Biochemist: The target is Protein yippee-like, from Ecdysozoa.

Target sequence: MGRPFYENHGGRKVYQCKSCQVYLTNQKEMVSPHFRGATGAAYLFTNVANIKHGEMQQRNMMTGKHYVRDVHCKACDSKLGWMYEFAVDEEQQYKEGKVILEKNLINEVHTQSYQMPSPPDSLSSESMSAVSSITIT

Starting minibinder: DSIIEAILKILDEIEKKFPYDSPEAIILEKVKKFMRGELSEKDAEKILKNPARFMRFFKILLEMMLEEQ

Co-folded model of the target and the binder:
Amino acid sequence: MGRPFYENHGGRKVYQCKSCQVYLTNQKEMVSPHFRGATGAAYLFTNVANIKHGEMQQRNMMTGKHYVRDVHCKACDSKLGWMYEFAVDEEQQYKEGKVILEKNLINEVHTQSYQMPSPPDSLSSESMSAVSSITIT
Amino acid sequence: DSIIEAILKILDEIEKKFPYDSPEAIILEKVKKFMRGELSEKDAEKILKNPARFMRFFKILLEMMLEEQ
């Protein structure tokens, strides 16, 4: 039986799988928010955790032919985007090894320090511990 | 030597899968010239800057060729 290991690299702005909320990446890894995929806007990231790759595909894009693999969530198998294996046009080689995540397939979550030392009483701790890990602003 | 010749033969077989003036064929012709020492110093330097990129391309094309067979 294989046990998936799920990484979490943290950060103030993180991106999660929309379906299962597993950590994928953070804002520091974003190369560009100016991409497009099948579901609309997409982001290019240098590093994305907790993903698995599909079979090699050829895609003819406006920037030329690319060899890519679909990217799926490692935890729930939801399709999230693709990874660039090779860009035939050398002007596009900066994409190679990087991952597209489609905006509509992920959640953007803002993490912040909650006031753990200051919860005024313990009867709130059950609800606060469930909520206080991630706060959306 | 004989390793280079074997790689060149494999590249020739891969290239047959693509139209004559396709982007893939153009890249493969440059790689073959590089291996024969026939590229200009400027073009050879582009390959030498990032040889892993061309190794990745070769692996990709081999993977596709094997899956089609």
């Amino acid at each position: 039986m294989g046990r998936p290991f799920y990484e979490n690299h943290g950060g103030r702005k993180v991106y999660q799988c929309k379906s299962c909320q597993v950590y994928l990446t953070n804002q520091k890894e974003m190369v560009s928010p100016h991409f497009r995929g099948a579901t609309g806007a997409a982001y290019l990231f240098t590093n994305v955790a907790n993903i698995k790759h599909g079979e090699m595909q050829q895609r003819n894009m406006m920037t030329g032919k690319h060899y890519v693999r679909d990217v799926h969530c490692k935890a729930c198998d939801s399709k999230l985007g693709w990874m660039y294996e090779f860009a035939v046009d050398e002007e596009q080689q900066y994409k190679e090894g990087k991952v597209i995540l489609e905006k509509n397939l992920i959640n953007e979550v803002h993490t912040q320090s909650y006031q753990m030392p200051s919860p005024p009483d313990s009867l709130s701790s059950e609800s606060m511990s469930a909520v206080s890990s991630i706060t959306i602003t | 030597d004989s390793i280079i010749e074997a790689i060149l033969k494999i590249l020739d077989e891969i290239e047959k899968k693509f139209p004559y003036d396709s982007p893939e064929a153009i890249i493969l012709e440059k790689v073959k010239k590089f291996m024969r020492g026939e590229l200009s110093e400027k073009d050879a330097e582009k390959i030498l800057k990032n040889p892993a990129r061309f190794m990745r391309f070769f692996k990709i094309l081999l993977e596709m060729m094997l899956e089609e067979q």

Structural biologist: All structures and binding effects here are computational predictions, not experimental measurements.

Biochemist: I'm worried that K9→E, E24→D and R53→L in the binder might wreck binding. Should I be?

Structural biologist: Yes, binding is predicted to worsen, and no reliable pose emerges. In the template, R53 on helix 4 lies against target F86, hydrogen-bonds to Q93 and the A87 backbone, and pairs with E96. Leucine cannot make those polar links. Binder E24 also loses reach toward target K65 and Y67, while K9 has no steady contact. The mutations' effects can't be separated.

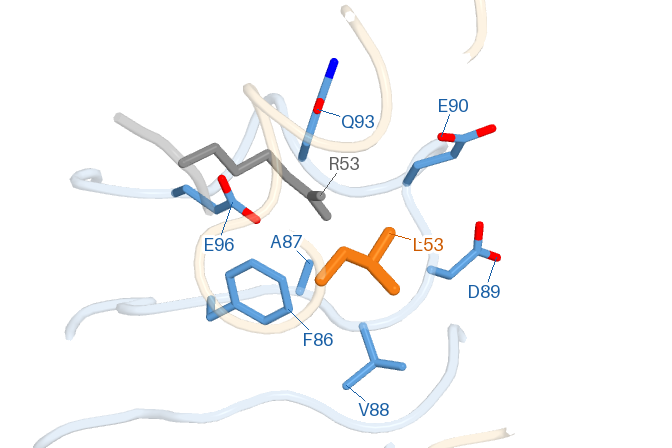
R53→L overlaid on the earlier pose near target F86, Q93 and E96, with the old side chain gray, the new orange and target residues blue. In every panel, a dashed line is a polar contact in that particular model; only those that persist from model to model count as bonds in the text.

Biochemist: Would a variant with F18→R and F57→M outcompete the template for the target?

Structural biologist: No, it would plausibly lose, and its placement is uncertain. Binder F57 rests against target F86, a ring pairing that methionine may mimic poorly. F18, in a loop, only grazes target Y67.

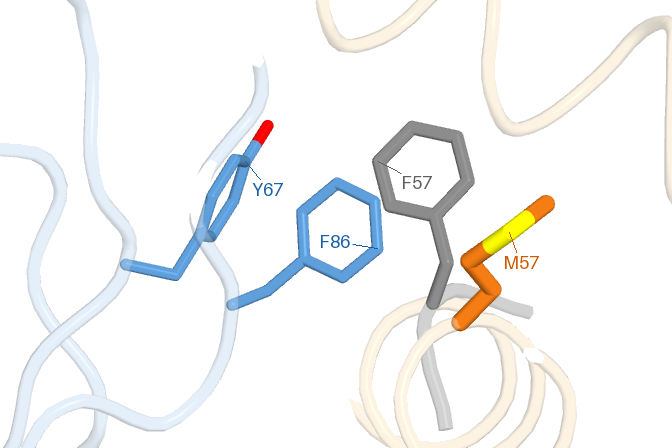
F57→M with target Y67 and F86.

Biochemist: Does R53→H with I60→T favour binding or disfavour it?

Structural biologist: It disfavours it in the prediction, leaving no dependable pose. Binder I60 nestles among target M56, Y67, E85 and F86. Threonine offers that largely hydrophobic patch less surface, and histidine lacks arginine's reach and reliable charge, so either could contribute.

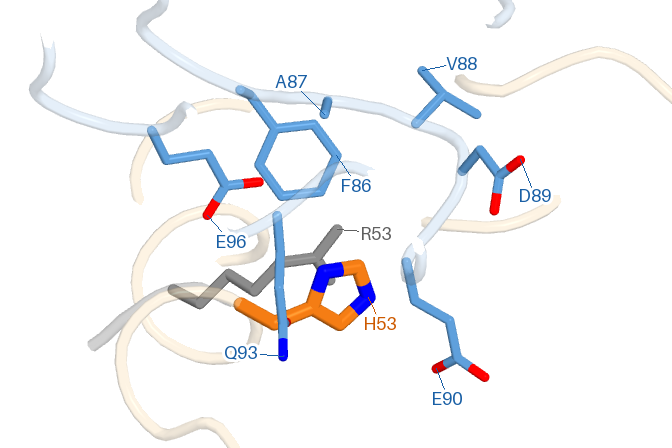
R53→H overlaid on the earlier pose near target F86, Q93 and E96.

Biochemist: Would you expect G37→E to destabilise the complex?

Structural biologist: No, the complex is likely much more stable, and this becomes the template. Neither residue steadily touches the target, but the pose shifts. Binder E24 lets go of target K65 and Y67, while binder F34 settles against Q58 and Y67, and binder D43 pairs with K65. Replacing flexible glycine may firm up helix 2, though the contacts don't establish that.

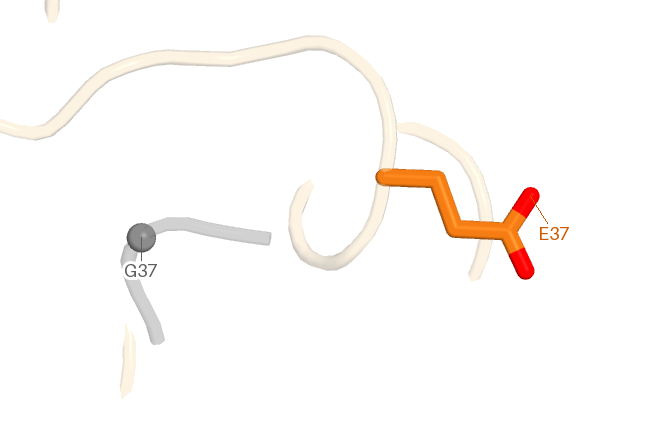
G37→E with the old binder overlaid on the new pose and no target residue close enough to draw.

Biochemist: Before I put D1→S, I47→L and R53→L on the order sheet, do they hurt binding?

Structural biologist: Yes, predicted binding suffers badly, with no convincing pose. D1 has no steady contact, and leucine keeps the hydrophobic character of I47, which touches target F86 from helix 3. Losing R53's polar network is my main suspect.

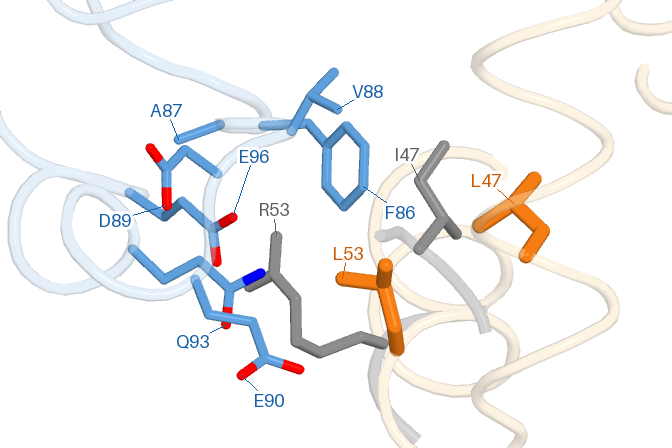
R53→L and I47→L with target F86, A87, Q93 and E96.

Biochemist: Should I worry that R53→H, I60→T and E63→R might wreck binding?

Structural biologist: Yes, it is predicted to worsen sharply. H53 keeps the hydrogen bond to target A87's backbone but loses Q93 and E96. T60 loses contact with target Y67 and E85. R63 trades a salt bridge to target R69 for one to E85, which apparently cannot compensate.

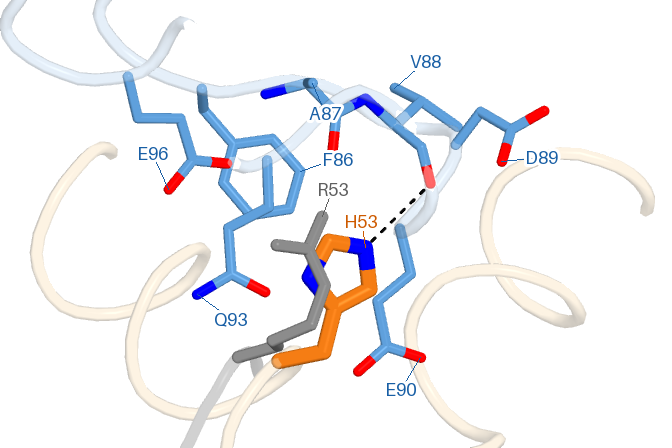
R53→H with target F86, A87, V88 and E96.

Biochemist: Would the D43→E variant outcompete the template?

Structural biologist: Plausibly not; they look evenly matched, so the template stays. Both acids, on helix 3, pair with target K65 and touch V88. The longer glutamate also leans on K65, without a clear predicted benefit.

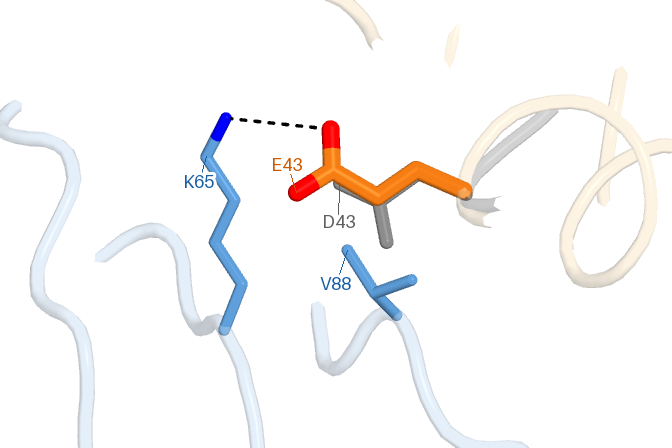
D43→E with target K65 and V88.

Biochemist: Does R53→M with E67→D favour binding or disfavour it?

Structural biologist: It strongly disfavours predicted binding, and the pose becomes unreliable. Methionine is long but cannot replace R53's salt bridge to target E96. Binder E67, on helix 4, bonds to target R69 and the M56 backbone, and shortening it may add to the cost.

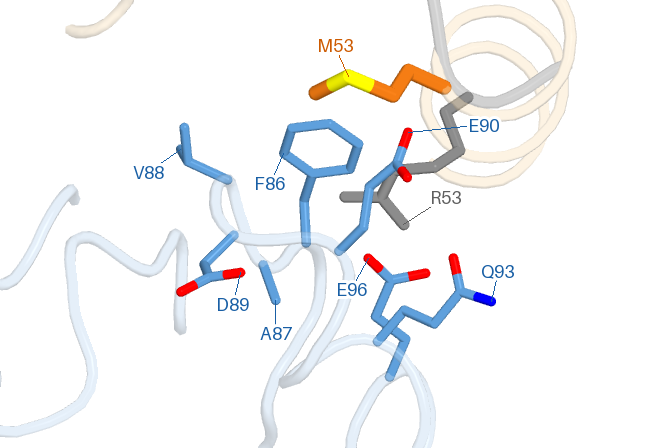
R53→M with target F86, Q93 and E96.

Biochemist: Would you expect D43→P to destabilise the complex?

Structural biologist: Yes, the complex is likely far less stable. Proline gives up the salt bridge to target K65, only brushes V88 and D89, and may distort helix 3. Binder E38 picks up K65, but binder F34 leaves target Q58 and Y67.

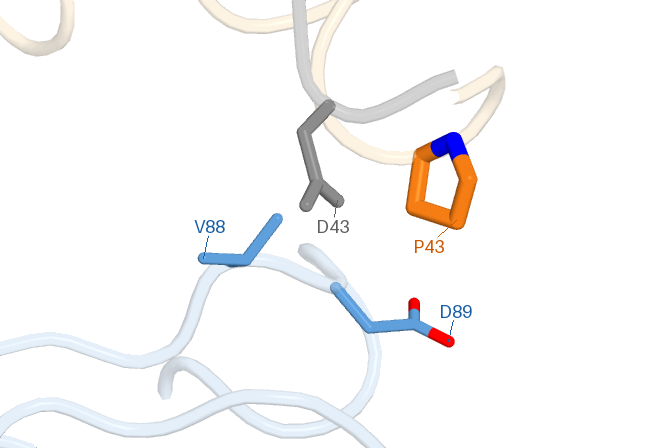
D43→P with the old binder overlaid on the new pose, near target V88 and D89.

Biochemist: Before I order L39→I with E68→R, does that hurt binding?

Structural biologist: No, it is predicted to help, and both mutations enter the template. Loop residue 39 goes from no steady contact to skimming target Q58 and Y67, and neighbouring binder E38 gains a backbone hydrogen bond to target K65. Position 68 makes no steady contact either way. The loop may sit better, but neither mutation can be credited alone.

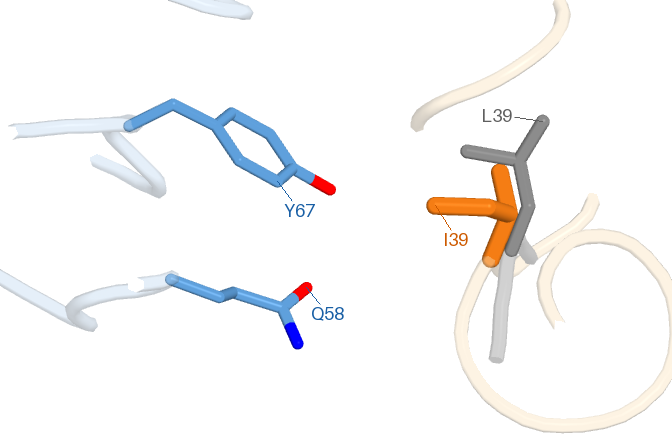
L39→I with target Q58 and Y67.

Biochemist: I'm worried I60→T alone might wreck binding. Should I be?

Structural biologist: Yes, modelled binding falls steeply. Threonine keeps target M56 and E85 and touches R69, but loses Y67 and F86. The pose shifts, and binder F34 leaves Y67 too. This suggests that isoleucine's hydrophobic bulk seats the binder against both target rings.

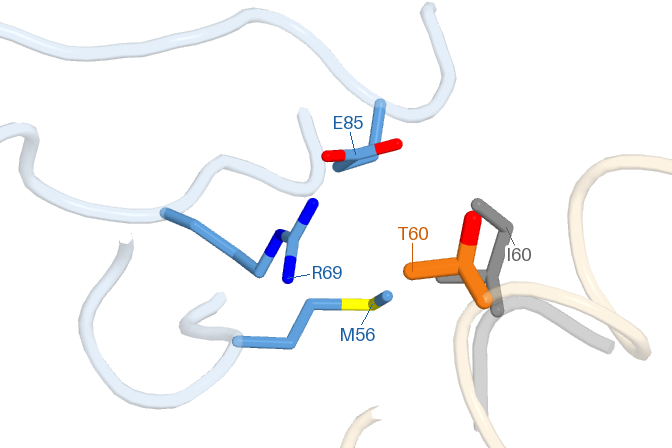
I60→T with the old binder overlaid on the new pose, near target M56, R69 and E85.

Biochemist: Would a variant with E38→D and R53→A outcompete the template?

Structural biologist: No, it would plausibly lose by a wide margin, with no trustworthy pose. E38 binds target K65 through backbone, which aspartate could in principle preserve. Alanine removes nearly all the side chain that spans target F86, Q93 and E96, so it seems the likelier cause.

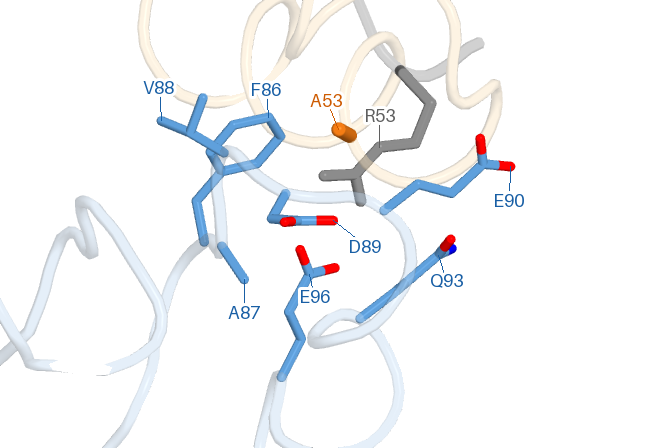
R53→A overlaid on the earlier pose near target F86, Q93 and E96.

Biochemist: Does E67→D by itself favour binding or disfavour it?

Structural biologist: The prediction disfavours it. Aspartate keeps the bonds to target R69 and the M56 backbone, and now touches target E55. Nearby like charges, or aspartate's poorer fit to a helix, might be responsible; the contacts don't settle it.

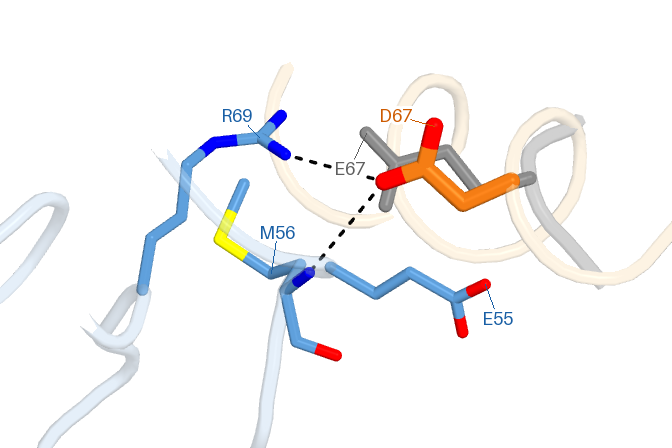
E67→D with target E55, M56 and R69.

Biochemist: Would you expect F34→H, D43→E and I47→L to destabilise the complex?

Structural biologist: No, the complex is likely stabilised, and all three join the template. H34, on helix 2, keeps a ring against target Y67 and adds a hydrogen bond to it. E43 lies against target K65 and V88, though without the salt bridge, and L47 preserves contact with F86 and V88. Binder E38 also gains a hydrogen bond to target Q58. Histidine is an appealing explanation, since D43→E looked neutral earlier, but its effect isn't isolated.

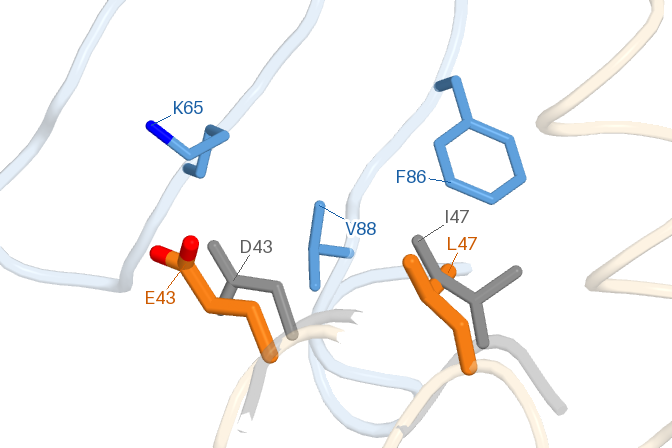
D43→E and I47→L with target K65, F86 and V88.

Biochemist: Before L47→I, R53→F and I60→R go on the order sheet, do they hurt binding?

Structural biologist: Yes, computed binding suffers greatly, and no clear pose remains. L47→I merely restores an earlier residue. Phenylalanine cannot make R53's polar links, while arginine brings charge to the patch of target M56, Y67 and F86. Both look like mismatches.

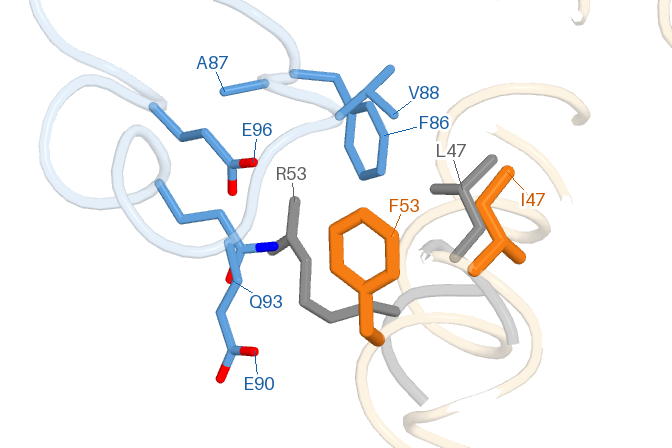
R53→F and L47→I with target F86, V88, Q93 and E96.

Biochemist: Should I worry about E38→Y wrecking binding?

Structural biologist: Yes, it is predicted to weaken it greatly. Tyrosine keeps the backbone bond to target K65 and adds contacts with Y67, but loses the hydrogen bond to Q58. Binder H34 loses its hydrogen bond to target Y67, and binder K46 its salt bridge to target D89. The bulky ring may unsettle the surrounding contacts.

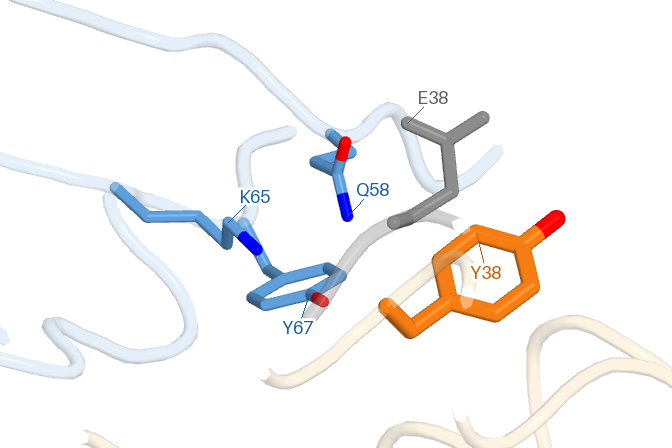
E38→Y with target Q58, K65 and Y67.

Biochemist: Would a variant with I39→A, R53→Q and E63→R outcompete the template?

Structural biologist: No, it would plausibly lose heavily, and its pose is unresolved. Alanine trims the side chain resting on target K65, glutamine lacks the charge for target E96, and arginine puts a positive charge where E63 pairs with target R69. Any of these could contribute.

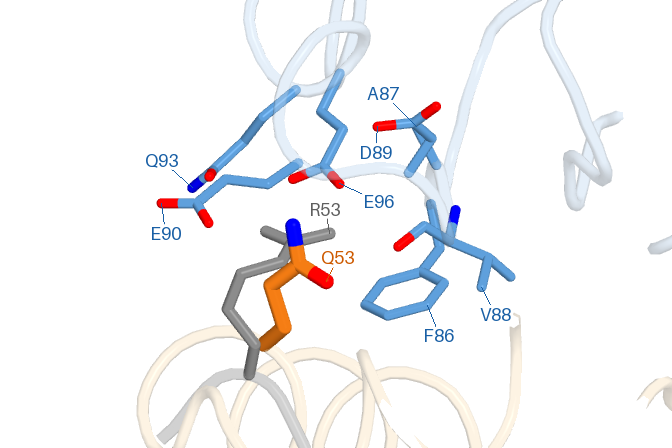
R53→Q with target F86, Q93 and E96.

Biochemist: Which design comes out best, and what does this target want?

Structural biologist: The template carrying F34→H, G37→E, L39→I, D43→E, I47→L and E68→R, which is predicted to bind far better than the start.

Final sequence: DSIIEAILKILDEIEKKFPYDSPEAIILEKVKKHMREEISEKEAEKLLKNPARFMRFFKILLEMMLERQ

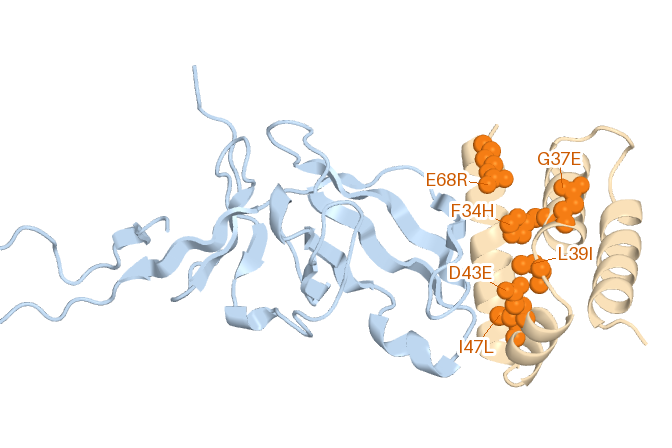
The final complex, with the target pale blue, the binder pale orange and side chains that differ from the start as orange spheres.

Structural biologist: The predictions favour hydrophobic cover over the target's strand residues M56, Y67 and F86, supplied by binder L47, F57, I60, L61 and M64. The clearest evidence is for isoleucine over threonine at 60. They also favour arginine at binder 53, reaching target Q93, E96 and the A87 backbone. Every variant replacing it fares worse, although each carries other mutations too.

Around that core, the favoured binder has glutamate at 67 and 63 facing target R69, a hydrogen-bonding ring at 34 beside Y67, glutamate at 38 for Q58, and either acid at 43 near K65. Away from the contacts, glutamate does much better than glycine at binder 37. The predictions argue against proline at 43, tyrosine at 38, aspartate at 67 and a small polar side chain at 60.